The target is a MazF family transcriptional regulator from Kocuria sp. WN036.

Target sequence: MGGLRLPAEFVRGAVFLADLGGGKRPWIVVSNNHRNRSLDNVAAVKVTTTAKYTSLATVVTLPEGECISGYVRCDSLTMIYKDEFDRHLGGLGRQTMAEVAEGLKAALSLS

Starting antibody Fv, with VH and VL each numbered sequentially: VH: EVQLQESGPSLVKPSQTLSLTCSVTGDSITDDSWSWIRKFPGNKLEYMGYIFLEGFISYHPSLKSRISITRDTSKNQYYLQLNSVTTEDTATYYCASNEDDVWGAGTTVTVSS VL: DIVLTQSPATLSVTPGDSVSLSCRASQSVYNFLHWYQQKSHESPRLLIKYVKYLESGIPSRFSGSGSGTDFTLSINSVETEDFGMYFCQQTFGFPPTFGGGTKLEIK

This is the structural model for those sequences.
């Protein structure tokens, strides 16, 4: 990988590392794949190690066996340009992404 | 230039804990992900787990009840502990940087009574 | 786990021959597929990341292609230093997994 540009496919459920000014953090792509293929940015939510606010519907605890441990902050929804990601960490499972989708509904007051 | 070197015992008895050290030079271990990978007799490679940044960790599901990966940033080292080993854990163990794709030379560990 | 099946298990060739090594994934790994070389008594060496991007210092006779579930490593005009094991690895699913390898040996 040698440069600032990552040649990975940016697909929903993929976990990438990016630094948006507050330090490098894992981010989960949550936008749909048609958009992900067509545009130069994706919508993503961040993962933290802090067990703060874990009772909130907007926080998803990552289950054991996923590519990364921690807590998904679904209220951290951010548009990130593809060239801001610097490496791939893995992909989340289908059930975990369903939980993230529910956290996003809660964060955005969707029915 | 990043270099990795494994160290630890070459022989471990069944039921004991395997402990290995990876010494990293040429880069700081806080700026990358650092993994352990092993190669069994018969050329099968298995990813064991990694640690990166502020202590984000992930372990192979089949190992997570008995594996621990830790680091000491002041020594620029990271460590593997594998508890309750059996003869099926006999392998060559590699530490590796996933971002720079640099592997250590490997250390062969035999689990035998 | 995502299973990677490499074929053939062994390729016997004469230096100068061109070869192709296959890696098939049990489910789509998109372009998160990488190739390693391991010579006797050496650690694995990354050749290609993300299907087709050669690592620095890797000769241009190596190339990769494919997508989704079917991937190929090609060596155009094999050199004597190319003999050894070749492994594919996927990093989309967790855990990352390796194929069983193809041994490239002199005929």
């Amino acid at each position: 990988m040698g440069g600032l540009r990552l040649p990975a496919e940016f697909v929903r459920g993929a976990v990438f590392l990016a630094d948006l000014g507050g330090g490098k953090r894992p981010w989960i792509v949550v936008s749909n794949n048609h958009r992900n293929r067509s545009l130069d940015n994706v919508a993503a939510v961040k993962v933290t190690t802090t067990a703060k606010y874990t009772s909130l519907a907007t926080v998803v605890t990552l289950p054991e066996g996923e590519c990364i441990s921690g807590y998904v902050r679904c209220d951290s929804l951010t548009m990130i340009y593809k060239d801001e990601f610097d490496r791939h960490l893995g992909g989340l499972g289908r059930q975990t992404m369903a939980e993230v989708a529910e956290g996003l509904k809660a964060a955005l007051s969707l029915s | 230039e990043v270099q990795l070197q494994e160290s630890g015992p070459s022989l471990v008895k069944p039921s004991q804990t395997l402990s290995l050290t990876c010494s990293v030079t040429g880069d700081s271990i806080t700026d990358d992900s650092w993994s352990w990978i092993r190669k069994f007799p018969g050329n099968k490679l298995e990813y064991m787990g990694y640690i990166f940044l502020e202590g984000f960790i992930s372990y192979h599901p089949s190992l997570k009840s008995r594996i621990s990966i830790t680091r000491d940033t002041s020594k620029n080292q990271y460590y593997l502990q594998l508890n309750s080993v059996t003869t099926e854990d006999t392998a060559t163990y590699y530490c590796a940087s996933n971002e720079d794709d640099v592997w250590g030379a490997g250390t062969t560990v035999t689990v035998s009574s | 786990d995502i299973v990677l099946t490499q074929s053939p298990a062994t390729l016997s060739v004469t230096p100068g021959d061109s070869v192709s090594l296959s890696c098939r994934a049990s489910q789509s790994v998109y372009n998160f597929l990488h190739w390693y070389q391991q010579k006797s008594h050496e650690s694995p060496r990354l050749l290609i990341k993300y299907v087709k991007y050669l690592e620095s210092g890797i000769p241009s006779r190596f190339s990769g292609s494919g997508s989704g579930t079917d991937f190929t490593l090609s060596i155009n005009s094999v050199e004597t230093e190319d003999f050894g094991m070749y492994f594919c690895q996927q990093t989309f699913g967790f855990p990352p997994t390796f194929g069983g390898g193809t041994k490239l040996e002199i005929k």

The structures and binding effects described here may be plausible, but all are computed and none is measured.

## Mutant 1: VH S58A, VL F32Y

With VH S58A and VL F32Y, the Fv is expected to be a weaker binder than the starting design. In CDR-H2, VH Ser58 hydrogen-bonds to the backbone of target Glu66 and Cys67. Alanine still touches Cys67 but has no hydroxyl to make those bonds. In CDR-L1, VL Tyr32 gains a bond to the target's Glu9 backbone while losing contact with Phe16. The lost serine bonds may outweigh that gain, and the start remains the running best.

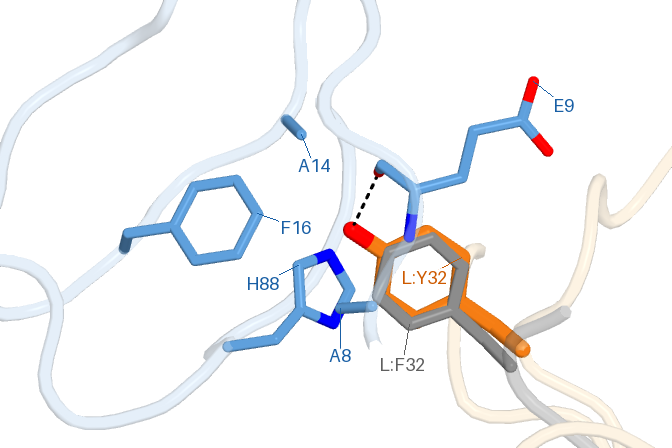
VL F32Y near target Ala8, Glu9, Phe16 and His88, with the old side chain gray, the new one orange and target residues blue. These views use one predicted model apiece and draw its polar contacts as dashes; the text follows the consensus of the predictions, so the two can differ.

## Mutant 2: VH Y50V, VH L53G

Two CDR-H2 swaps, VH Y50V and L53G, give what is expected to be a weaker binder. VH Tyr50 hydrogen-bonds to the backbone of target Cys67, whereas the short, nonpolar valine makes no lasting contact. VH Leu53 rests against target Leu17 and Lys24, and glycine only grazes Lys24. A new bond from VH Glu54 to target Thr49 apparently does not repay these losses.

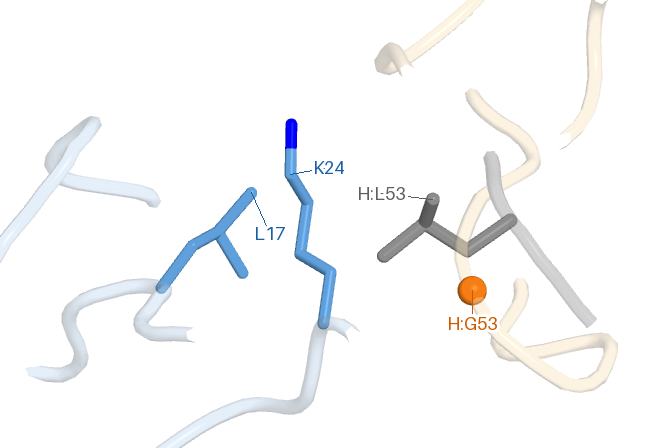
VH L53G beside target Leu17 and Lys24.

## Mutant 3: VL F32D, VL F94I

Combining VL F32D with F94I is expected to make a much weaker binder. Originally, VL Phe32 lies against target Ala8, Phe16 and His88, and Phe94 of CDR-L3 covers the target's Gly65 to Cys67 loop. The mutant has no reliable pose, so its contacts cannot be read. Removing two rings and placing a charge against a partly nonpolar patch are plausible causes.

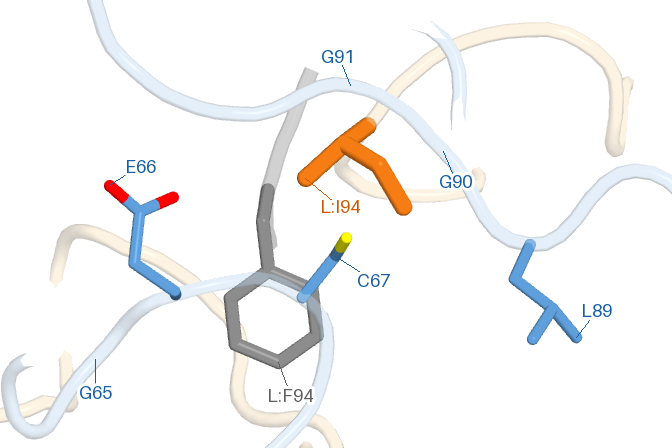
VL F94I with target Gly65, Glu66 and Cys67.

## Mutant 4: VH F56L, VL Y53L

A weaker binder is expected from VH F56L together with VL Y53L. VH Phe56 in CDR-H2 spans target Pro26, Thr48, Thr49 and Ile68, while leucine reaches only Pro26 and Thr49. In CDR-L2, VL Tyr53 sits against target Pro7, which leucine merely brushes. Aromatic faces pair well with proline rings, and either loss of contact could matter.

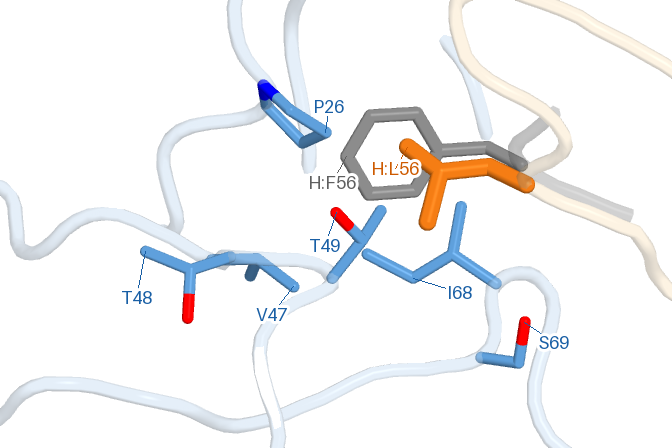
VH F56L among target Pro26, Thr48, Thr49 and Ile68.

## Mutant 5: VL Y50M, VL F92L

The mutant carrying VL Y50M and F92L is expected to be a far weaker binder. VL Tyr50 in CDR-L2 covers target Leu6, Pro7 and Ala8. VL Phe92 in CDR-L3 touches target Val11 and Gly91 and shares a backbone hydrogen bond with Gly91. Both replacements are hydrophobic but lack a flat ring. With no trustworthy pose for the mutant, the cause stays open.

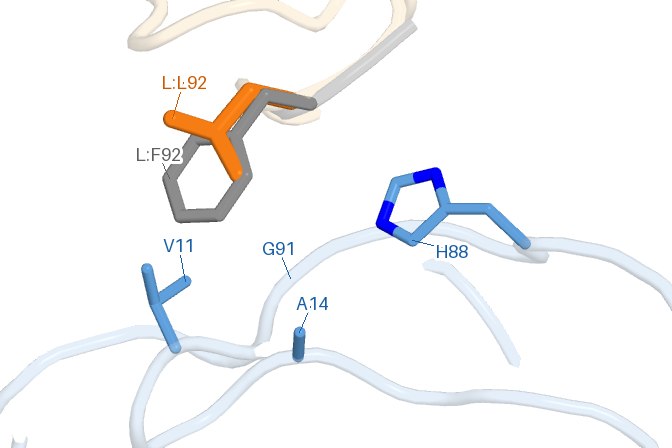
VL F92L, laid onto the earlier design's pose, near target Val11 and Gly91.

## Mutant 6: VH N98L, VL F32Y, VL P96F

With VH N98L, VL F32Y and VL P96F, the Fv is expected to be a stronger binder, and all three swaps enter the running best. VH Asn98 in CDR-H3 and VL Pro96 in CDR-L3 have no steady hold on the target. Now VH Leu98 grazes target Arg87, and VL Phe96 lies against target Gly90, whose lack of a side chain lets a ring approach closely. VL Tyr32 keeps contact with target Ala8 and His88 and again bonds to the Glu9 backbone.

No single swap can take the credit. Still, F32Y appears in both this mutant and mutant 1, which suggests that VH S58A was the liability there.

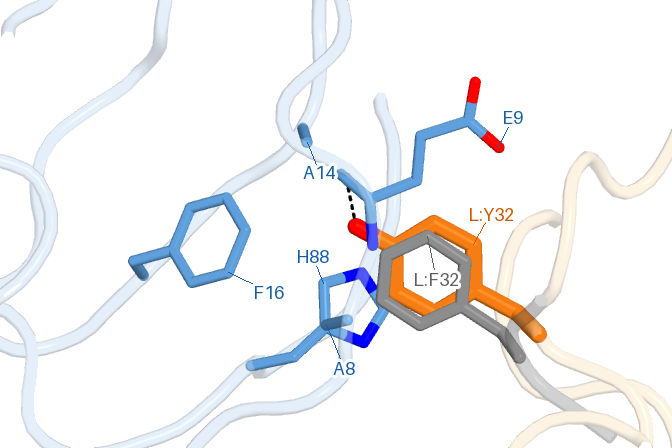
VL F32Y with target Ala8, Glu9 and His88.

## Mutant 7: VH G55R, VL Y32L, VL Y53H

Adding VH G55R, VL Y32L and VL Y53H yields what is expected to be a much weaker binder. VL Leu32 still meets target Ala8 and His88 but cannot bond to Glu9. VL His53 keeps the contact with target Pro7, and VH Arg55 rests on target Thr49, which glycine only skimmed. The lost bond may contribute, as might strain from replacing a flexible CDR-H2 glycine, but the contacts hardly explain so large a change.

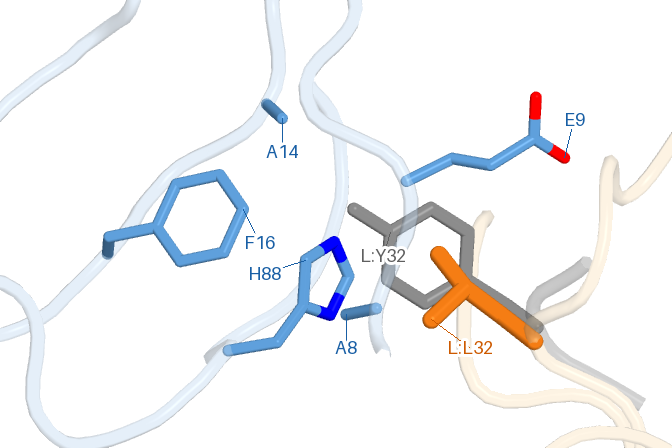
VL Y32L beside target Ala8, Glu9 and His88.

## Mutant 8: VH F56V, VL F96Y

VH F56V paired with VL F96Y is expected to produce a weaker binder. Of the target residues that VH Phe56 covers, valine retains only Ile68, losing Pro26, Thr48 and Thr49. VL Tyr96 trades its predecessor's contact with target Gly90 for a hydrogen bond to the Leu89 backbone. Valine may be too short for its site, though the tyrosine could also carry a cost.

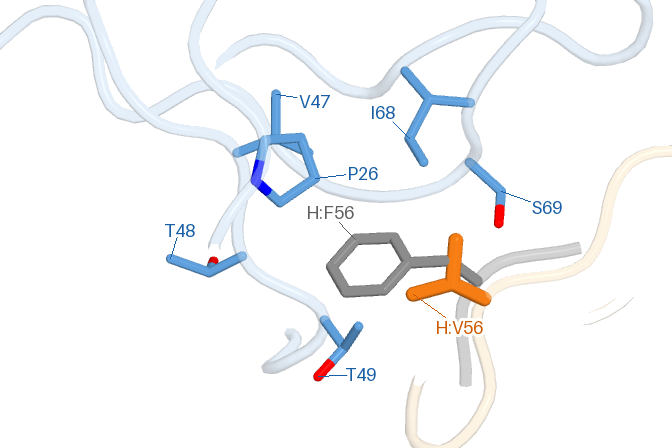
VH F56V near target Pro26, Thr49 and Ile68.

## Mutant 9: VH F52M, VL Y32D, VL F92Y

A far weaker binder is expected when VH F52M joins VL Y32D and F92Y. In CDR-H2, VH Met52 preserves the phenylalanine's contacts with target Leu17, Ile68 and Leu89, so suspicion falls on VL. VL Asp32 bonds to target His88 but gives up the ring's packing and the Glu9 bond, and it brings a negative charge near that glutamate. VL Tyr92 holds target Gly91 but loses Val11 and Ala14, while VL Phe96 comes away from target Gly90.

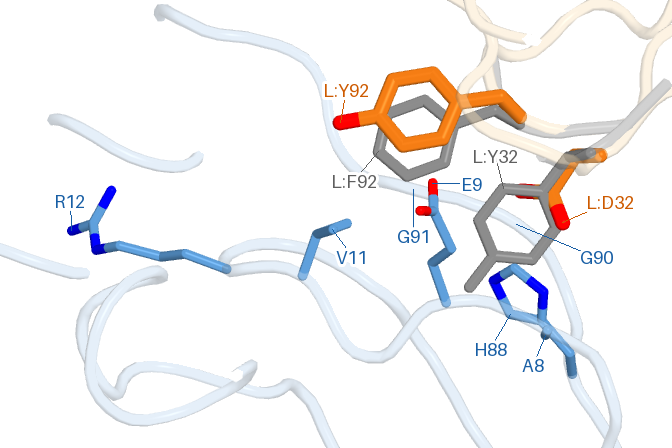
VL F92Y and Y32D with target Glu9, Val11, His88 and Gly91.

## Mutant 10: VH F56M, VL G93L

The combination of VH F56M and VL G93L is expected to be a stronger binder and becomes the running best. In CDR-L3, VL Leu93 reaches target Leu92, adding a hydrophobic contact where glycine had none. VH Met56 keeps target Pro26 and Thr49 but drops Thr48 and Ile68, just as leucine does in mutant 4. The gain may therefore come from VL Leu93 or from methionine's more flexible fit, and the two are not tested separately.

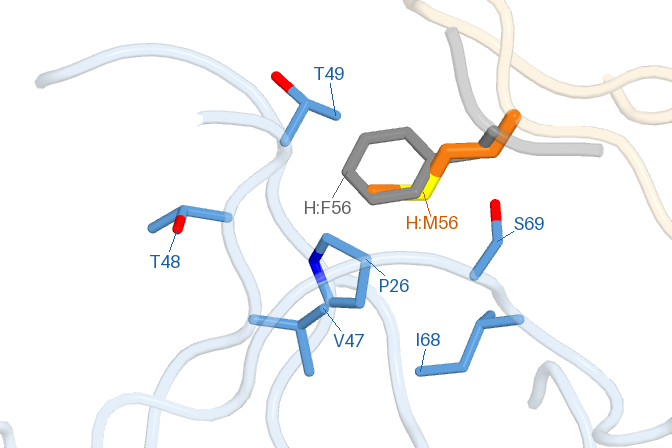
VH F56M among target Pro26, Thr48, Thr49 and Ile68.

## Mutant 11: VH M56R, VL Y32F

Introducing VH M56R and VL Y32F leaves the Fv expected to be a weaker binder. VH Arg56 keeps methionine's contacts, adds target Ile68 and bonds to the Ser69 backbone. VL Phe32 stays on target Ala8 and His88 but loses the Glu9 bond. That hydroxyl may be worth more than the arginine's gains, or the charged side chain may pay for shedding water. More contacts do not guarantee a better prediction.

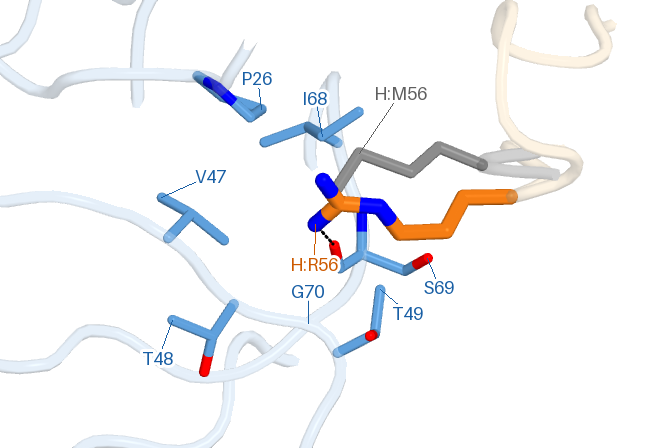
VH M56R with target Pro26, Thr49, Ile68 and Ser69.

## Mutant 12: VL T91S, VL F92G

Two CDR-L3 swaps, VL T91S and F92G, are expected to give a stronger binder, and both join the running best. VL Ser91 loses threonine's backbone bond to target His88. VL Gly92 gives up the ring's packing on target Val11 and Gly91 but retains the Gly91 bond, which needs no side chain. VL Leu93 also loses target Leu92. Meanwhile, VL Tyr32 gains contact with target Glu9 and Val11, suggesting that the smaller residues leave it room to settle.

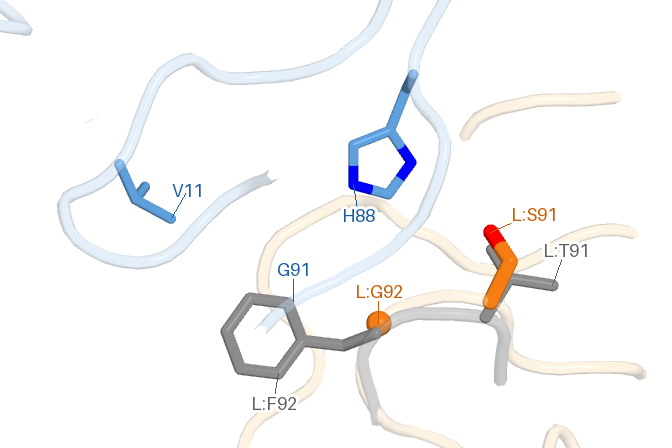
VL F92G and T91S near target Val11, His88 and Gly91.

## Mutant 13: VH Y50H, VL Y50R

Swapping both tyrosines at position 50, through VH Y50H and VL Y50R, is expected to make a much weaker binder. VH His50 preserves the bond to target Cys67. VL Arg50 exchanges packing on target Pro7 for bonds to the Leu6 and Pro7 backbone. Around it, VL Lys49 comes close to target Arg5, pairing like charges, VL Asn31 loses its hold on target Pro7 and Ala8, and VL Tyr32 leaves target Val11. This disturbance makes the arginine the likelier cause.

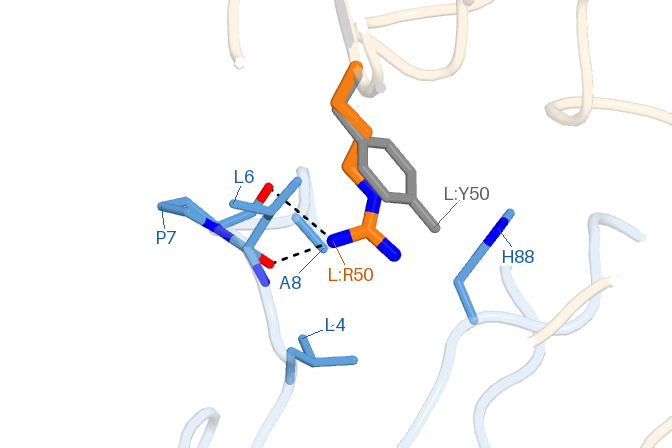
VL Y50R beside target Leu6, Pro7 and Ala8.

## Mutant 14: VH S58V, VL Y32Q, VL F94Y

With VH S58V, VL Y32Q and VL F94Y, a far weaker binder is expected. No dependable pose emerges, so only the old contacts offer clues. Valine cannot reproduce VH Ser58's side-chain bonds to target Glu66 and Cys67. Glutamine lacks the ring that VL Tyr32 sets against target Ala8, Glu9, Val11 and His88. VL Tyr94 adds a hydroxyl where phenylalanine meets target Glu66 and Cys67, with unknown effect.

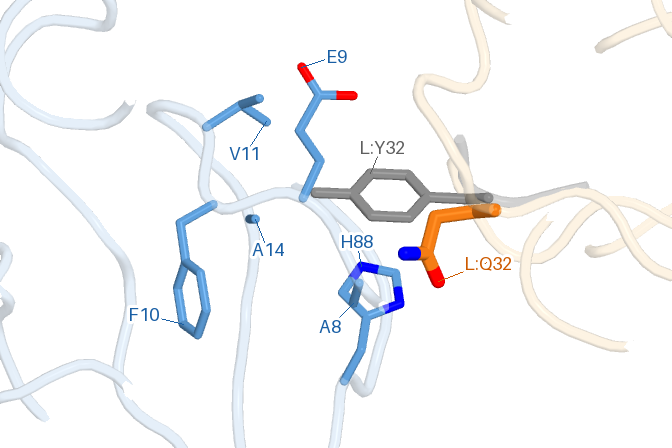
VL Y32Q, laid onto the earlier design's pose, with target Ala8, Glu9, Val11 and His88.

## Mutant 15: VH D32G, VH S33I

After the CDR-H1 swaps VH D32G and S33I, the Fv is expected to be a comparable binder, and the running best stands. Glycine removes the salt bridge from VH Asp32 to target Arg87. VH Ile33 packs against target Leu89, whereas serine only brushed Arg87. The hydrophobic gain may offset the lost charge pair, or both may matter little.

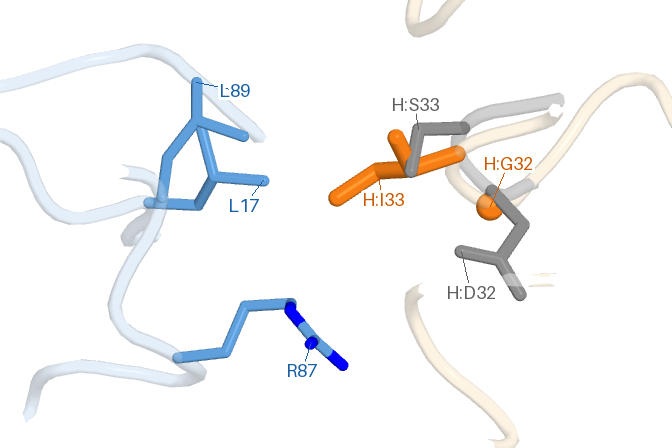
VH S33I and D32G near target Arg87 and Leu89.

## Mutant 16: VH S33I, VH F52L

VH S33I with VH F52L is also expected to be a comparable binder, so neither swap is kept. VH Ile33 now touches target Arg87 and Leu89. VH Leu52 keeps target Leu17 and trades Leu89 for Ile68, while VH Tyr50 picks up Leu89. However, VH Glu99 loses its salt bridge to target Arg87, and VL Phe96 leaves target Cys67. Gains and losses appear to balance.

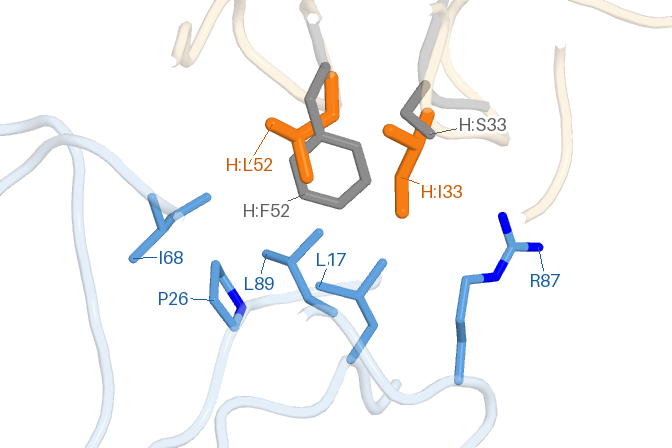
VH F52L and S33I among target Leu17, Ile68, Arg87 and Leu89.

## The overall best

Mutant 12 is the overall best, with a confidently modelled interface, and is expected to be a much stronger binder than the start. It carries VH F56M and N98L, and VL F32Y, T91S, F92G, G93L and P96F.

Final sequence: VH: EVQLQESGPSLVKPSQTLSLTCSVTGDSITDDSWSWIRKFPGNKLEYMGYIFLEGMISYHPSLKSRISITRDTSKNQYYLQLNSVTTEDTATYYCASLEDDVWGAGTTVTVSS VL: DIVLTQSPATLSVTPGDSVSLSCRASQSVYNYLHWYQQKSHESPRLLIKYVKYLESGIPSRFSGSGSGTDFTLSINSVETEDFGMYFCQQSGLFPFTFGGGTKLEIK

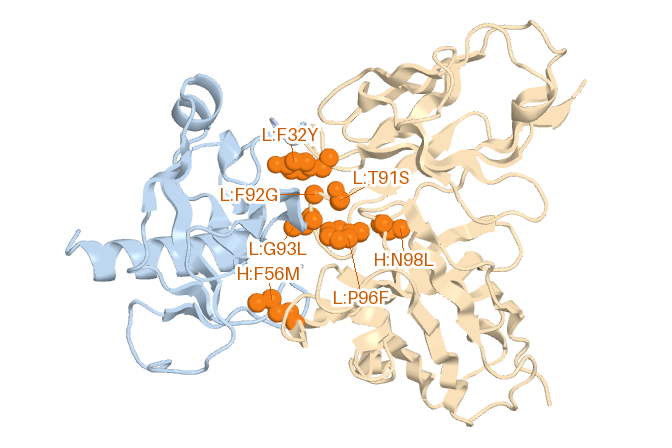
The whole final complex, with the target pale blue, the binder pale orange and side chains that differ from the start as orange spheres.

## What the target wants

Because every mutant combines swaps, preferences at single positions remain inferences. In VL, the predictions favor aromatic rings along the target's Pro7 to Val11 loop: tyrosines at 50 and 53, and especially Tyr32, which both packs and bonds to the Glu9 backbone. In CDR-L3, they favor small residues at 91 and 92, with the backbone bond to target Gly91 intact, beside Leu93 and phenylalanines at 94 and 96.

In VH, they favor hydrogen bonds from Tyr50 and Ser58 to the target backbone at Glu66 and Cys67. Hydrophobic side chains at 52 and 53 suit target Leu17 and its neighbors, and methionine at 56 suits target Pro26 and Thr49. VH Asp32 and Glu99 pair with target Arg87, although either salt bridge can be lost at little predicted cost when packing is added nearby.

The predictions argue against removing the ring or hydroxyl at VL 32, placing a charge at VL 32 or VL 50, losing the hydroxyl at VH 58, and shortening VH 56 to valine.